Engineer: Exposed aromatic rings need covering, while nearby charges need water or a polar partner. This site on a cold-shock protein from Pseudomonadota has both, and the binder is a nanobody.

The target sequence is: MSTGIVKWFNSTKGYGFIQPDDGSADVFLHISAVERAGMSNIGEGKKVSFDVERGRTGKTAAVNLTAL

The starting nanobody is: QVQLVESGGGLVQAGGSLRLSCAVSGRTENIIYYGWFRQAPGKEREFVAGIYDIGGQTYVADSAKGRFTISRDNAKNSVYLQMDSLKPEDTALYYCAAIGPNGGPFGDEPEDYNYWGQGTQVTVSS

The predicted pose of the binder on its target:
Amino acid sequence: MSTGIVKWFNSTKGYGFIQPDDGSADVFLHISAVERAGMSNIGEGKKVSFDVERGRTGKTAAVNLTAL
Amino acid sequence: QVQLVESGGGLVQAGGSLRLSCAVSGRTENIIYYGWFRQAPGKEREFVAGIYDIGGQTYVADSAKGRFTISRDNAKNSVYLQMDSLKPEDTALYYCAAIGPNGGPFGDEPEDYNYWGQGTQVTVSS
């Protein structure tokens, strides 16, 4: 479980990034994770908790998102 | 609805450089991520480099780190792959690809991409 702040989210494009509180690299946030959390959008600066999924090349995406 | 046209391939000696271009046209407002893939004879397509449409964060495969650079020119709707220190094992058909709204989350696999170009051949002689 990680925490961070939504750096930006573009609902038209369907994605954005989270800036983790621990200073690690930005984590990709897809609109599907936002929708699973019961939201249709999420604003810049919103505090969130999430888990990190990691792709084969080291890219990361947020899952199990919760607004704090 | 989205067209991707690669150019810039050719024959080059080992140690040389090439710059591939991908001209992007059509309905591009929904594109999340652009990627370059390559396919050598008898091999599967493999990820080479990628860049997010917004924010410009880039990723480069380990086999190409330090040698290849992906970039984007928003004004020209183009994506570039600068390839330096080329090796014979870089010989392949290089594809530009793009992820739309229903694509995969990482862009690591060809199946994550919704749109593909026709490819441009890069041949590196020893």
């Amino acid at each position: 479980m990680s925490t961070g702040i939504v750096k930006w989210f573009n609902s038209t494009k369907g994605y954005g990034f989270i800036q983790p509180d621990d200073g690690s690299a930005d984590v990709f946030l897809h609109i599907s994770a936002v929708e699973r959390a019961g939201m249709s959008n999420i604003g810049e600066g919103k505090k969130v908790s999430f888990d990190v999924e990691r792709g084969r090349t080291g890219k990361t995406a947020a899952v199990n998102l919760t607004a704090l | 609805q989205v067209q991707l046209v690669e150019s810039g391939g050719g024959l080059v000696q080992a140690g040389g450089s090439l710059r591939l271009s991908c001209a992007v046209s059509g309905r591009t407002e929904n594109i999340i991520y652009y990627g370059w893939f390559r396919q050598a004879p008898g091999k599967e397509r493999e990820f080479v480099a990628g860049i997010y449409d917004i924010g410009g964060q880039t990723y480069v495969a380990d086999s190409a780190k330090g040698r290849f650079t992906i970039s984007r020119d928003n004004a020209k709707n183009s994506v570039y792959l600068q390839m330096d220190s080329l090796k014979p094992e870089d010989t392949a058909l290089y594809y530009c690809a793009a992820i739309g709204p229903n694509g995969g989350p990482f862009g690591d696999e060809p199946e994550d991409y919704n749109y593909w170009g026709q490819g441009t051949q890069v041949t590196v002689s020893s």

Analyst: Every structure and binding outcome here is computed rather than measured. Numbering is sequential along each chain, with no antibody scheme. Changes are always in the binder, and each variant is compared with the parent sequence, the best design so far.

Engineer: What is the expected outcome of Y59F with P105L?

Analyst: Probably improved binding, and this becomes the parent sequence. In CDR3, Pro105 only grazes target Phe28, whereas leucine reaches target His30. In CDR2, Phe59 rests against target Lys59 as tyrosine does. The added nonpolar contact may help, but neither change is isolated.

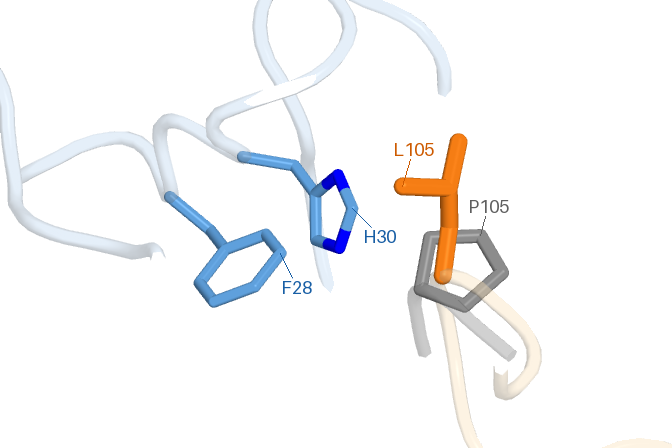
P105L near target Phe28 and His30, with the old side chain gray, the new one orange and target residues blue. Dashes in these pictures mark polar contacts in a single prediction; only those that persist from model to model count as bonds in the text.

Engineer: Do D53S, F106Y and E109Q improve predicted binding?

Analyst: No, they make it worse. The binder trades salt bridges to target Lys13 and Arg56 for hydrogen bonds to target Tyr15 and Arg56. Its Tyr106 hydrogen-bonds to target Glu53 but loses phenylalanine's backbone bond to target Lys59. Any of these could contribute.

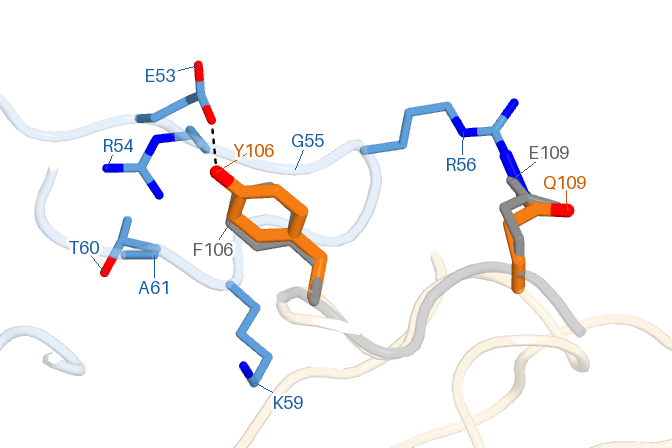
F106Y and E109Q with target Glu53, Arg56 and Lys59.

Engineer: Would Y33S, G107L and E109G make modelled binding worse or better?

Analyst: Much worse, with no reliable placement of the binder. Serine removes a CDR1 ring that lies against and hydrogen-bonds to target Lys59, leucine adds bulk near that lysine, and glycine cannot keep the salt bridge to target Arg56.

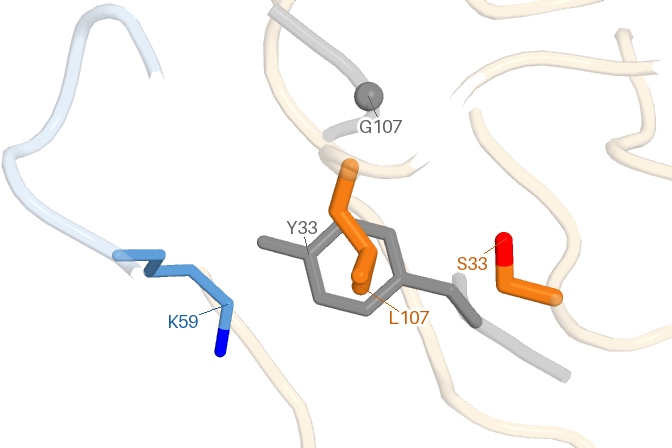
Y33S and G107L beside target Lys59.

Engineer: What is expected from Y33G, D53E and E109A?

Analyst: Probably greatly diminished binding, and the complex is too uncertain to read. The same ring and the charge facing target Arg56 disappear, while the acid paired with target Lys13 lengthens. Their separate costs are unknown.

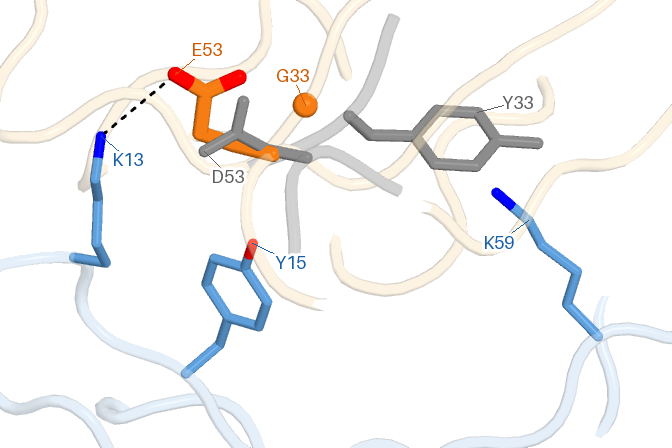
D53E and Y33G with target Lys13, Tyr15 and Lys59.

Engineer: Does N30R improve predicted binding?

Analyst: No, it weakens it. Binder Asn30 in CDR1 skims target Thr12 and Lys13; arginine bonds to the former's backbone and lies along target Lys13 and Gly14. However, binder Glu29 and Pro101 lose backbone hydrogen bonds, and binder Arg27 nears target Lys13, suggesting repulsion.

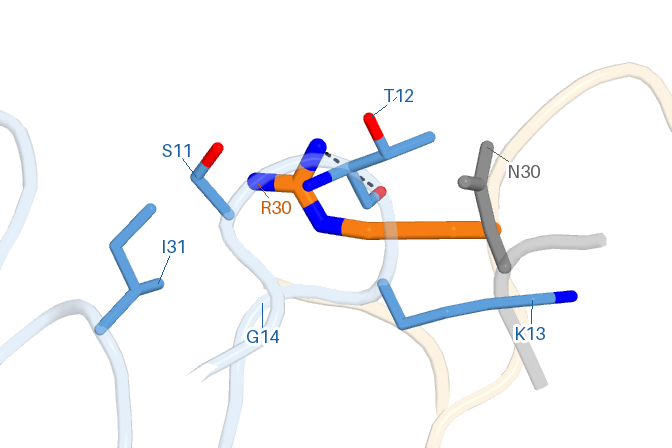
N30R beside target Thr12, Lys13 and Gly14.

Engineer: Would Y33D, P101I and G107D leave computed binding worse or better?

Analyst: Worse. Binder Asp33 replaces the ring contact on target Lys59 with a salt bridge, Ile101 adds packing on target Gly14, His30 and Ile31, and binder Asp107 hydrogen-bonds to target Thr57. These gains may not repay losing the ring and binder Phe106's backbone bond to target Lys59.

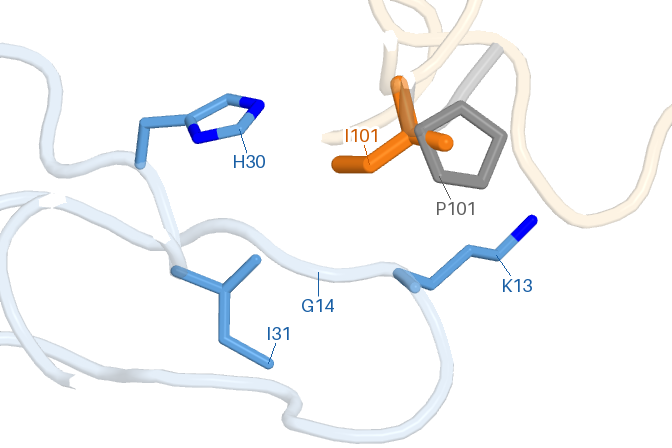
P101I among target Gly14, His30 and Ile31.

Engineer: What is the expected outcome of F106I?

Analyst: Probably greatly improved binding, so it enters the parent sequence. Phenylalanine spreads across target Glu53 to Gly55 and Lys59 to Ala61; isoleucine packs only against target Glu53 and Thr60, keeping the backbone bond. Binder Tyr52 and Leu105 gain hydrogen bonds to target Lys59, although binder Asp108 loses its salt bridge there and its contacts with target Thr57. A compact side chain may let CDR3 settle better.

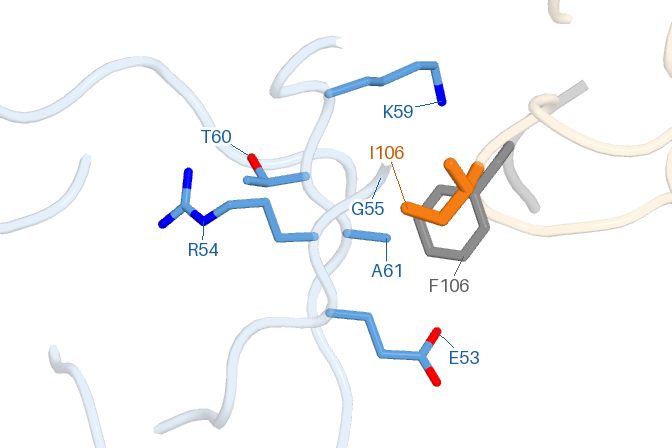
F106I with target Glu53, Lys59 and Thr60.

Engineer: Do Y52P, D53N and L105M improve modelled binding?

Analyst: No, it is far worse, and no dependable complex emerges. Proline removes the ring covering target Phe17 and Phe28 and may distort CDR2. Asparagine drops the charge facing target Lys13, and flexible methionine replaces the leucine against target His30 and Ala61.

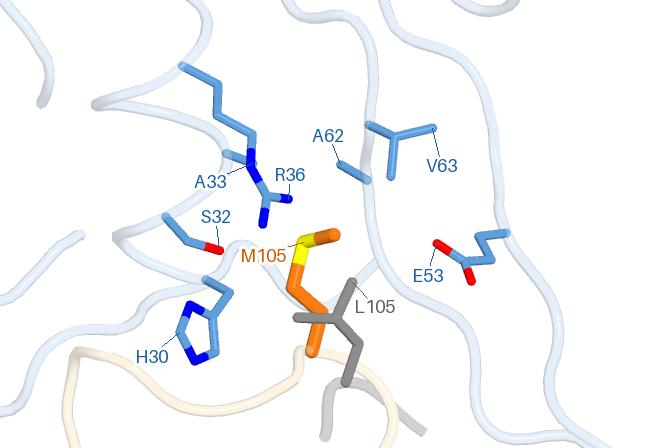
L105M near target His30, Glu53 and Val63.

Engineer: Would Y52K, F59N and D108N make predicted binding worse or better?

Analyst: Far worse, with the binding geometry unresolved. Both binder rings flanking target Lys59 go, one replaced by a like charge, and the acid beside target Arg56 becomes neutral. That plausibly suits a positively charged surface poorly.

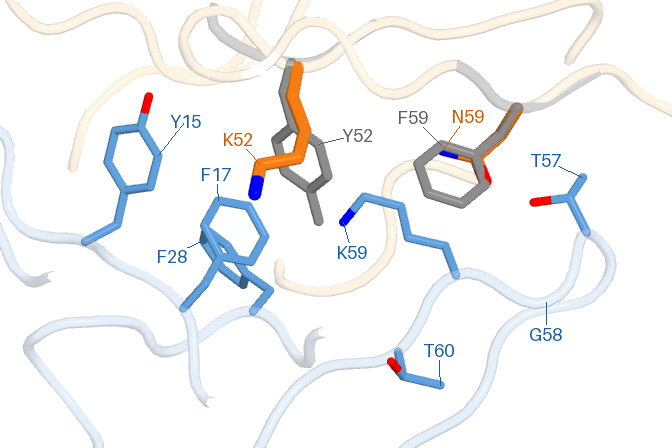
Y52K and F59N laid onto the earlier design's pose, with target Phe17, Phe28 and Lys59.

Engineer: What is expected from Y33T, F59L and D108E?

Analyst: Probably much weaker binding. Binder Thr33 scarcely reaches target Lys59, although leucine retains contact. The longer binder Glu108 bonds to the backbone of target Arg56, Thr57 and Lys59, but framework Phe47 leaves target Thr57, and binder Pro101 and Leu105 lose backbone bonds. The new bonds may come at the expense of the surrounding fit.

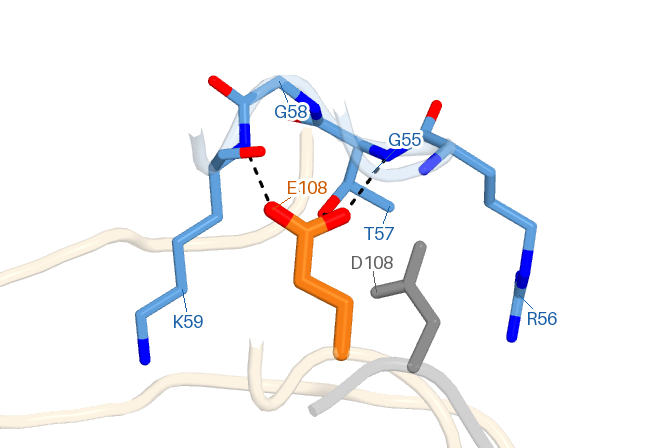
D108E along target Gly55 to Lys59.

Engineer: Do D53G and F59Y improve computed binding?

Analyst: No, they diminish it. Glycine gives up the salt bridge to target Lys13 and just brushes target Tyr15. The restored tyrosine still meets target Lys59, making the lost charge pair the likelier cause.

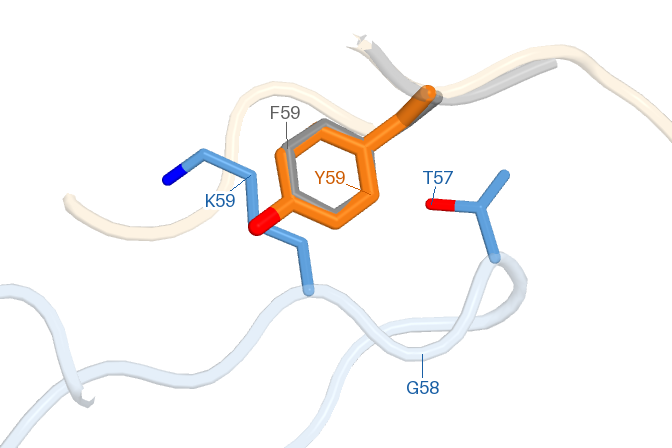
F59Y beside target Thr57, Gly58 and Lys59.

Engineer: Would F59M, L105Y and D108L make modelled binding worse or better?

Analyst: Much worse, and the binder has no trustworthy position. Methionine removes a ring from target Lys59, tyrosine may crowd target His30 and Ala61, and leucine's side chain cannot hydrogen-bond to the backbone of target Arg56 as aspartate's does.

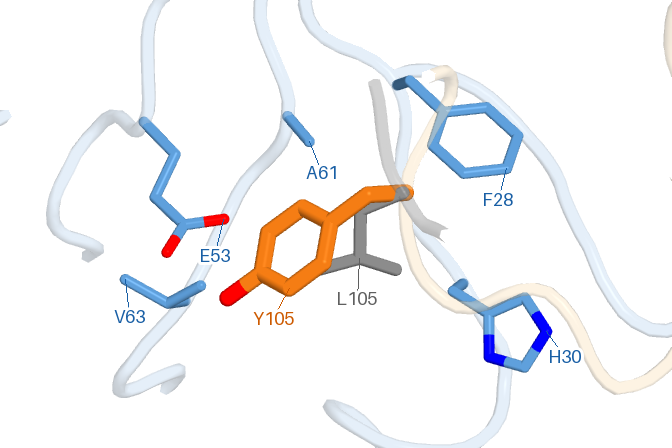
L105Y laid onto the earlier design's pose, near target Phe28, His30 and Ala61.

Engineer: What is the expected outcome of D53T, F59Y and L105I?

Analyst: Probably greatly diminished binding. Threonine exchanges the salt bridge to target Lys13 for hydrogen bonds to target Tyr15. Tyrosine stays on target Lys59, and isoleucine keeps leucine's contacts while adding target Phe28. The contacts do not explain so large a drop.

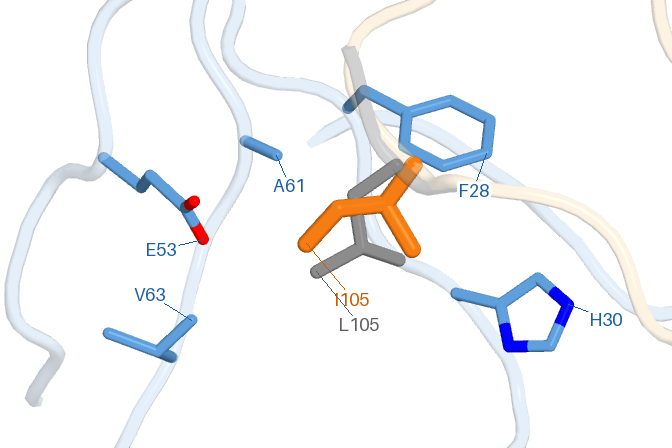
L105I with target Phe28, His30 and Ala61.

Engineer: Do Y33D, D53F and F59H improve predicted binding?

Analyst: No, it falls sharply, leaving no credible arrangement to inspect. Two rings against target Lys59 give way to more polar groups, and a bulky hydrophobe replaces the acid paired with target Lys13.

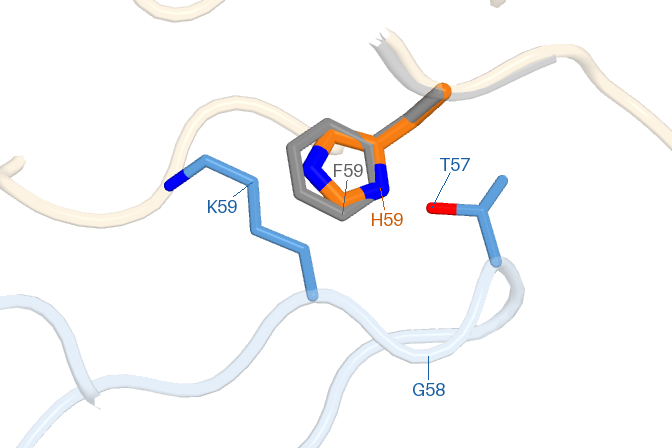
F59H laid onto the earlier design's pose, beside target Thr57, Gly58 and Lys59.

Engineer: Would I32A and I54Y leave computed binding worse or better?

Analyst: Far worse. Binder Ala32 still touches target Tyr15 and Phe28, but offers less surface. Binder Tyr54 keeps target Trp8 and a backbone bond to target Tyr15, yet loses isoleucine's packing on target Lys13 and Tyr15. Binder Glu29 also loses its backbone bond. Poorer coverage of the aromatic patch is a plausible cause.

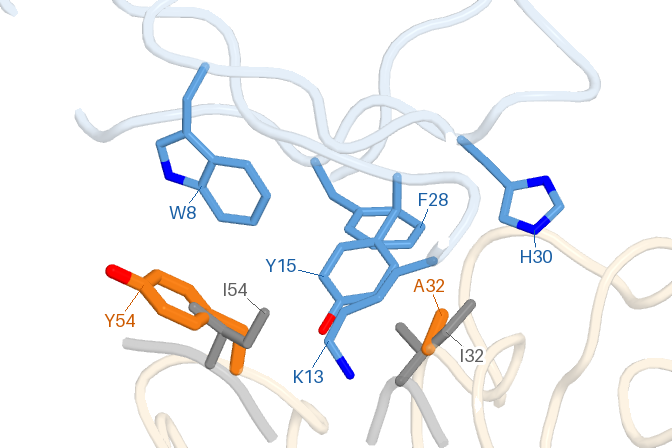
I54Y and I32A with target Trp8, Lys13, Tyr15 and Phe28.

Engineer: What is expected from N30R on the present parent sequence?

Analyst: Probably much weaker binding. Where asparagine grazes target Thr12, arginine bonds to the backbone of target Ser11 and lies against target Lys13 and Gly14. Binder Glu29 again loses its backbone bond to that lysine, suggesting an imperfect fit here.

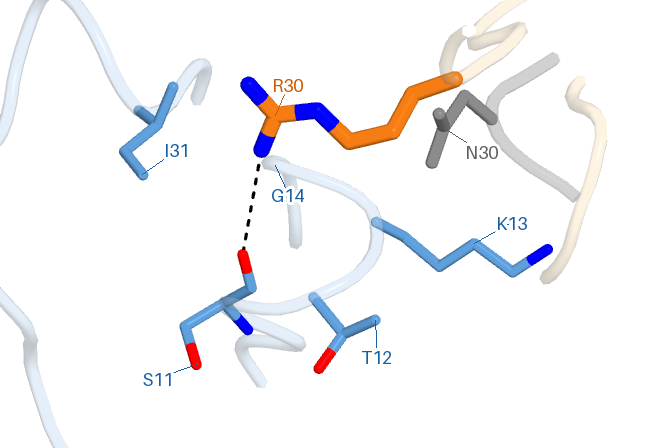
N30R with target Ser11, Lys13 and Gly14.

Engineer: Does D53S alone improve modelled binding?

Analyst: No, it makes it worse. A hydrogen bond to target Tyr15 replaces the salt bridge to target Lys13, and in this setting the charge pair appears more valuable.

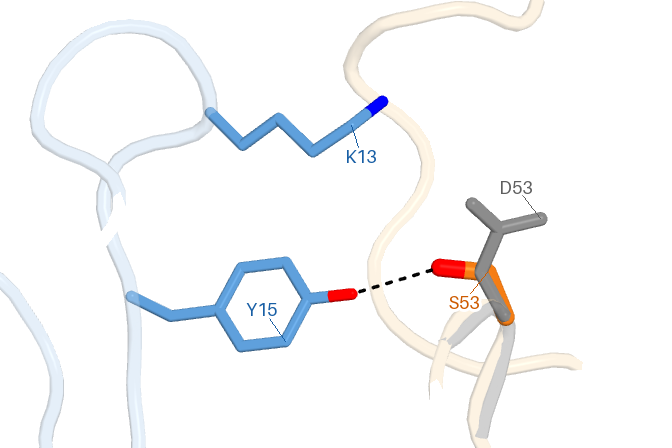
D53S with target Lys13 and Tyr15.

Engineer: Would I106Y make predicted binding worse or better?

Analyst: Much worse. Tyrosine adds a hydrogen bond to target Glu53 and touches target Gly55 and Ala61, but loses the backbone bond to target Lys59. Binder Asp53 also loses its salt bridge, and binder Ile54 its hold on target Tyr15. The ring may shift the whole binder.

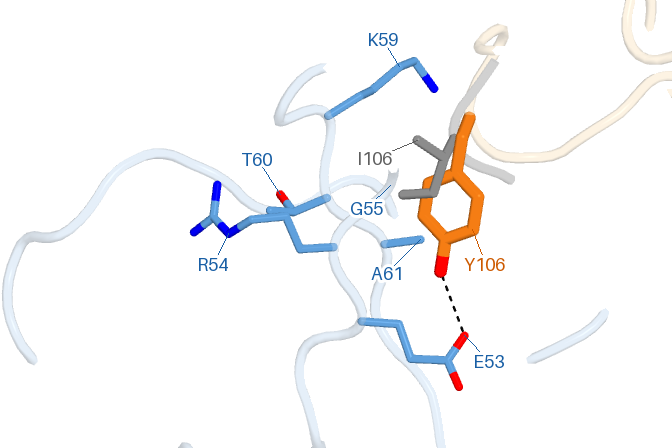
I106Y with target Glu53, Gly55, Thr60 and Ala61.

Engineer: What is the expected outcome of N30R, I32H and D53S?

Analyst: Probably improved binding, making this the parent sequence. Binder Arg30 lies against target Lys13, and binder His32 takes over isoleucine's contacts with target Tyr15 and Phe28. Serine again trades the salt bridge for a bond to target Tyr15. Binder Phe59 gains target Gly58, while binder Glu29, Ile54 and Pro101 lose backbone bonds, so the contacts do not explain the gain. Since N30R and D53S each fare worse alone, histidine or the combination may be responsible, but I32H is never isolated.

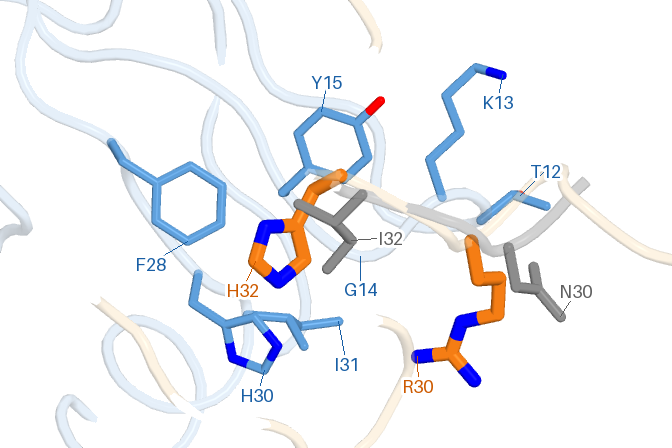
I32H and N30R with target Lys13, Tyr15 and Phe28.

Engineer: Which design is best overall?

Analyst: That last variant, carrying N30R, I32H, D53S, Y59F, P105L and F106I. Its modelled interface is confident, and its predicted binding is far better than the starting design's.

Its sequence is: QVQLVESGGGLVQAGGSLRLSCAVSGRTERIHYYGWFRQAPGKEREFVAGIYSIGGQTFVADSAKGRFTISRDNAKNSVYLQMDSLKPEDTALYYCAAIGPNGGLIGDEPEDYNYWGQGTQVTVSS

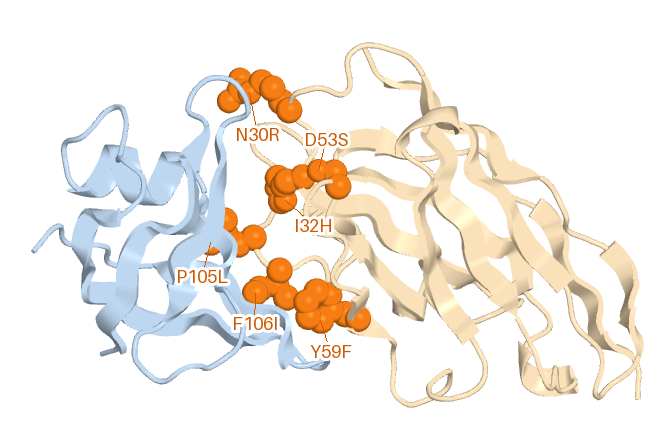
The final complex, with the target pale blue, the binder pale orange and side chains that differ from the start as orange spheres.

Engineer: What does this target want from a binder?

Analyst: The predictions favor covering the target's aromatic patch, with binder His32 on its Tyr15 and Phe28, binder Tyr52 on its Phe17 and Phe28, and binder Ile54 on its Trp8 and Tyr15. They also favor rings at binder positions 33, 52 and 59 around target Lys59, though that evidence comes from combined changes.

In CDR3, the clearest preference is isoleucine over an aromatic ring at 106. Beside it, binder Leu105 meets target His30 and Ala61, and both residues bond through their backbones to target Lys59. The best design also keeps binder Asp108 and Glu109 facing target Arg56, and framework Phe47 on target Thr57.

The predictions argue against stripping those rings and acids together, or adding contacts at the cost of the surrounding fit. Near target Lys13, context matters: binder Asn30 and Asp53 are preferred when either is changed alone, while Arg30 and Ser53 are favored only together with His32.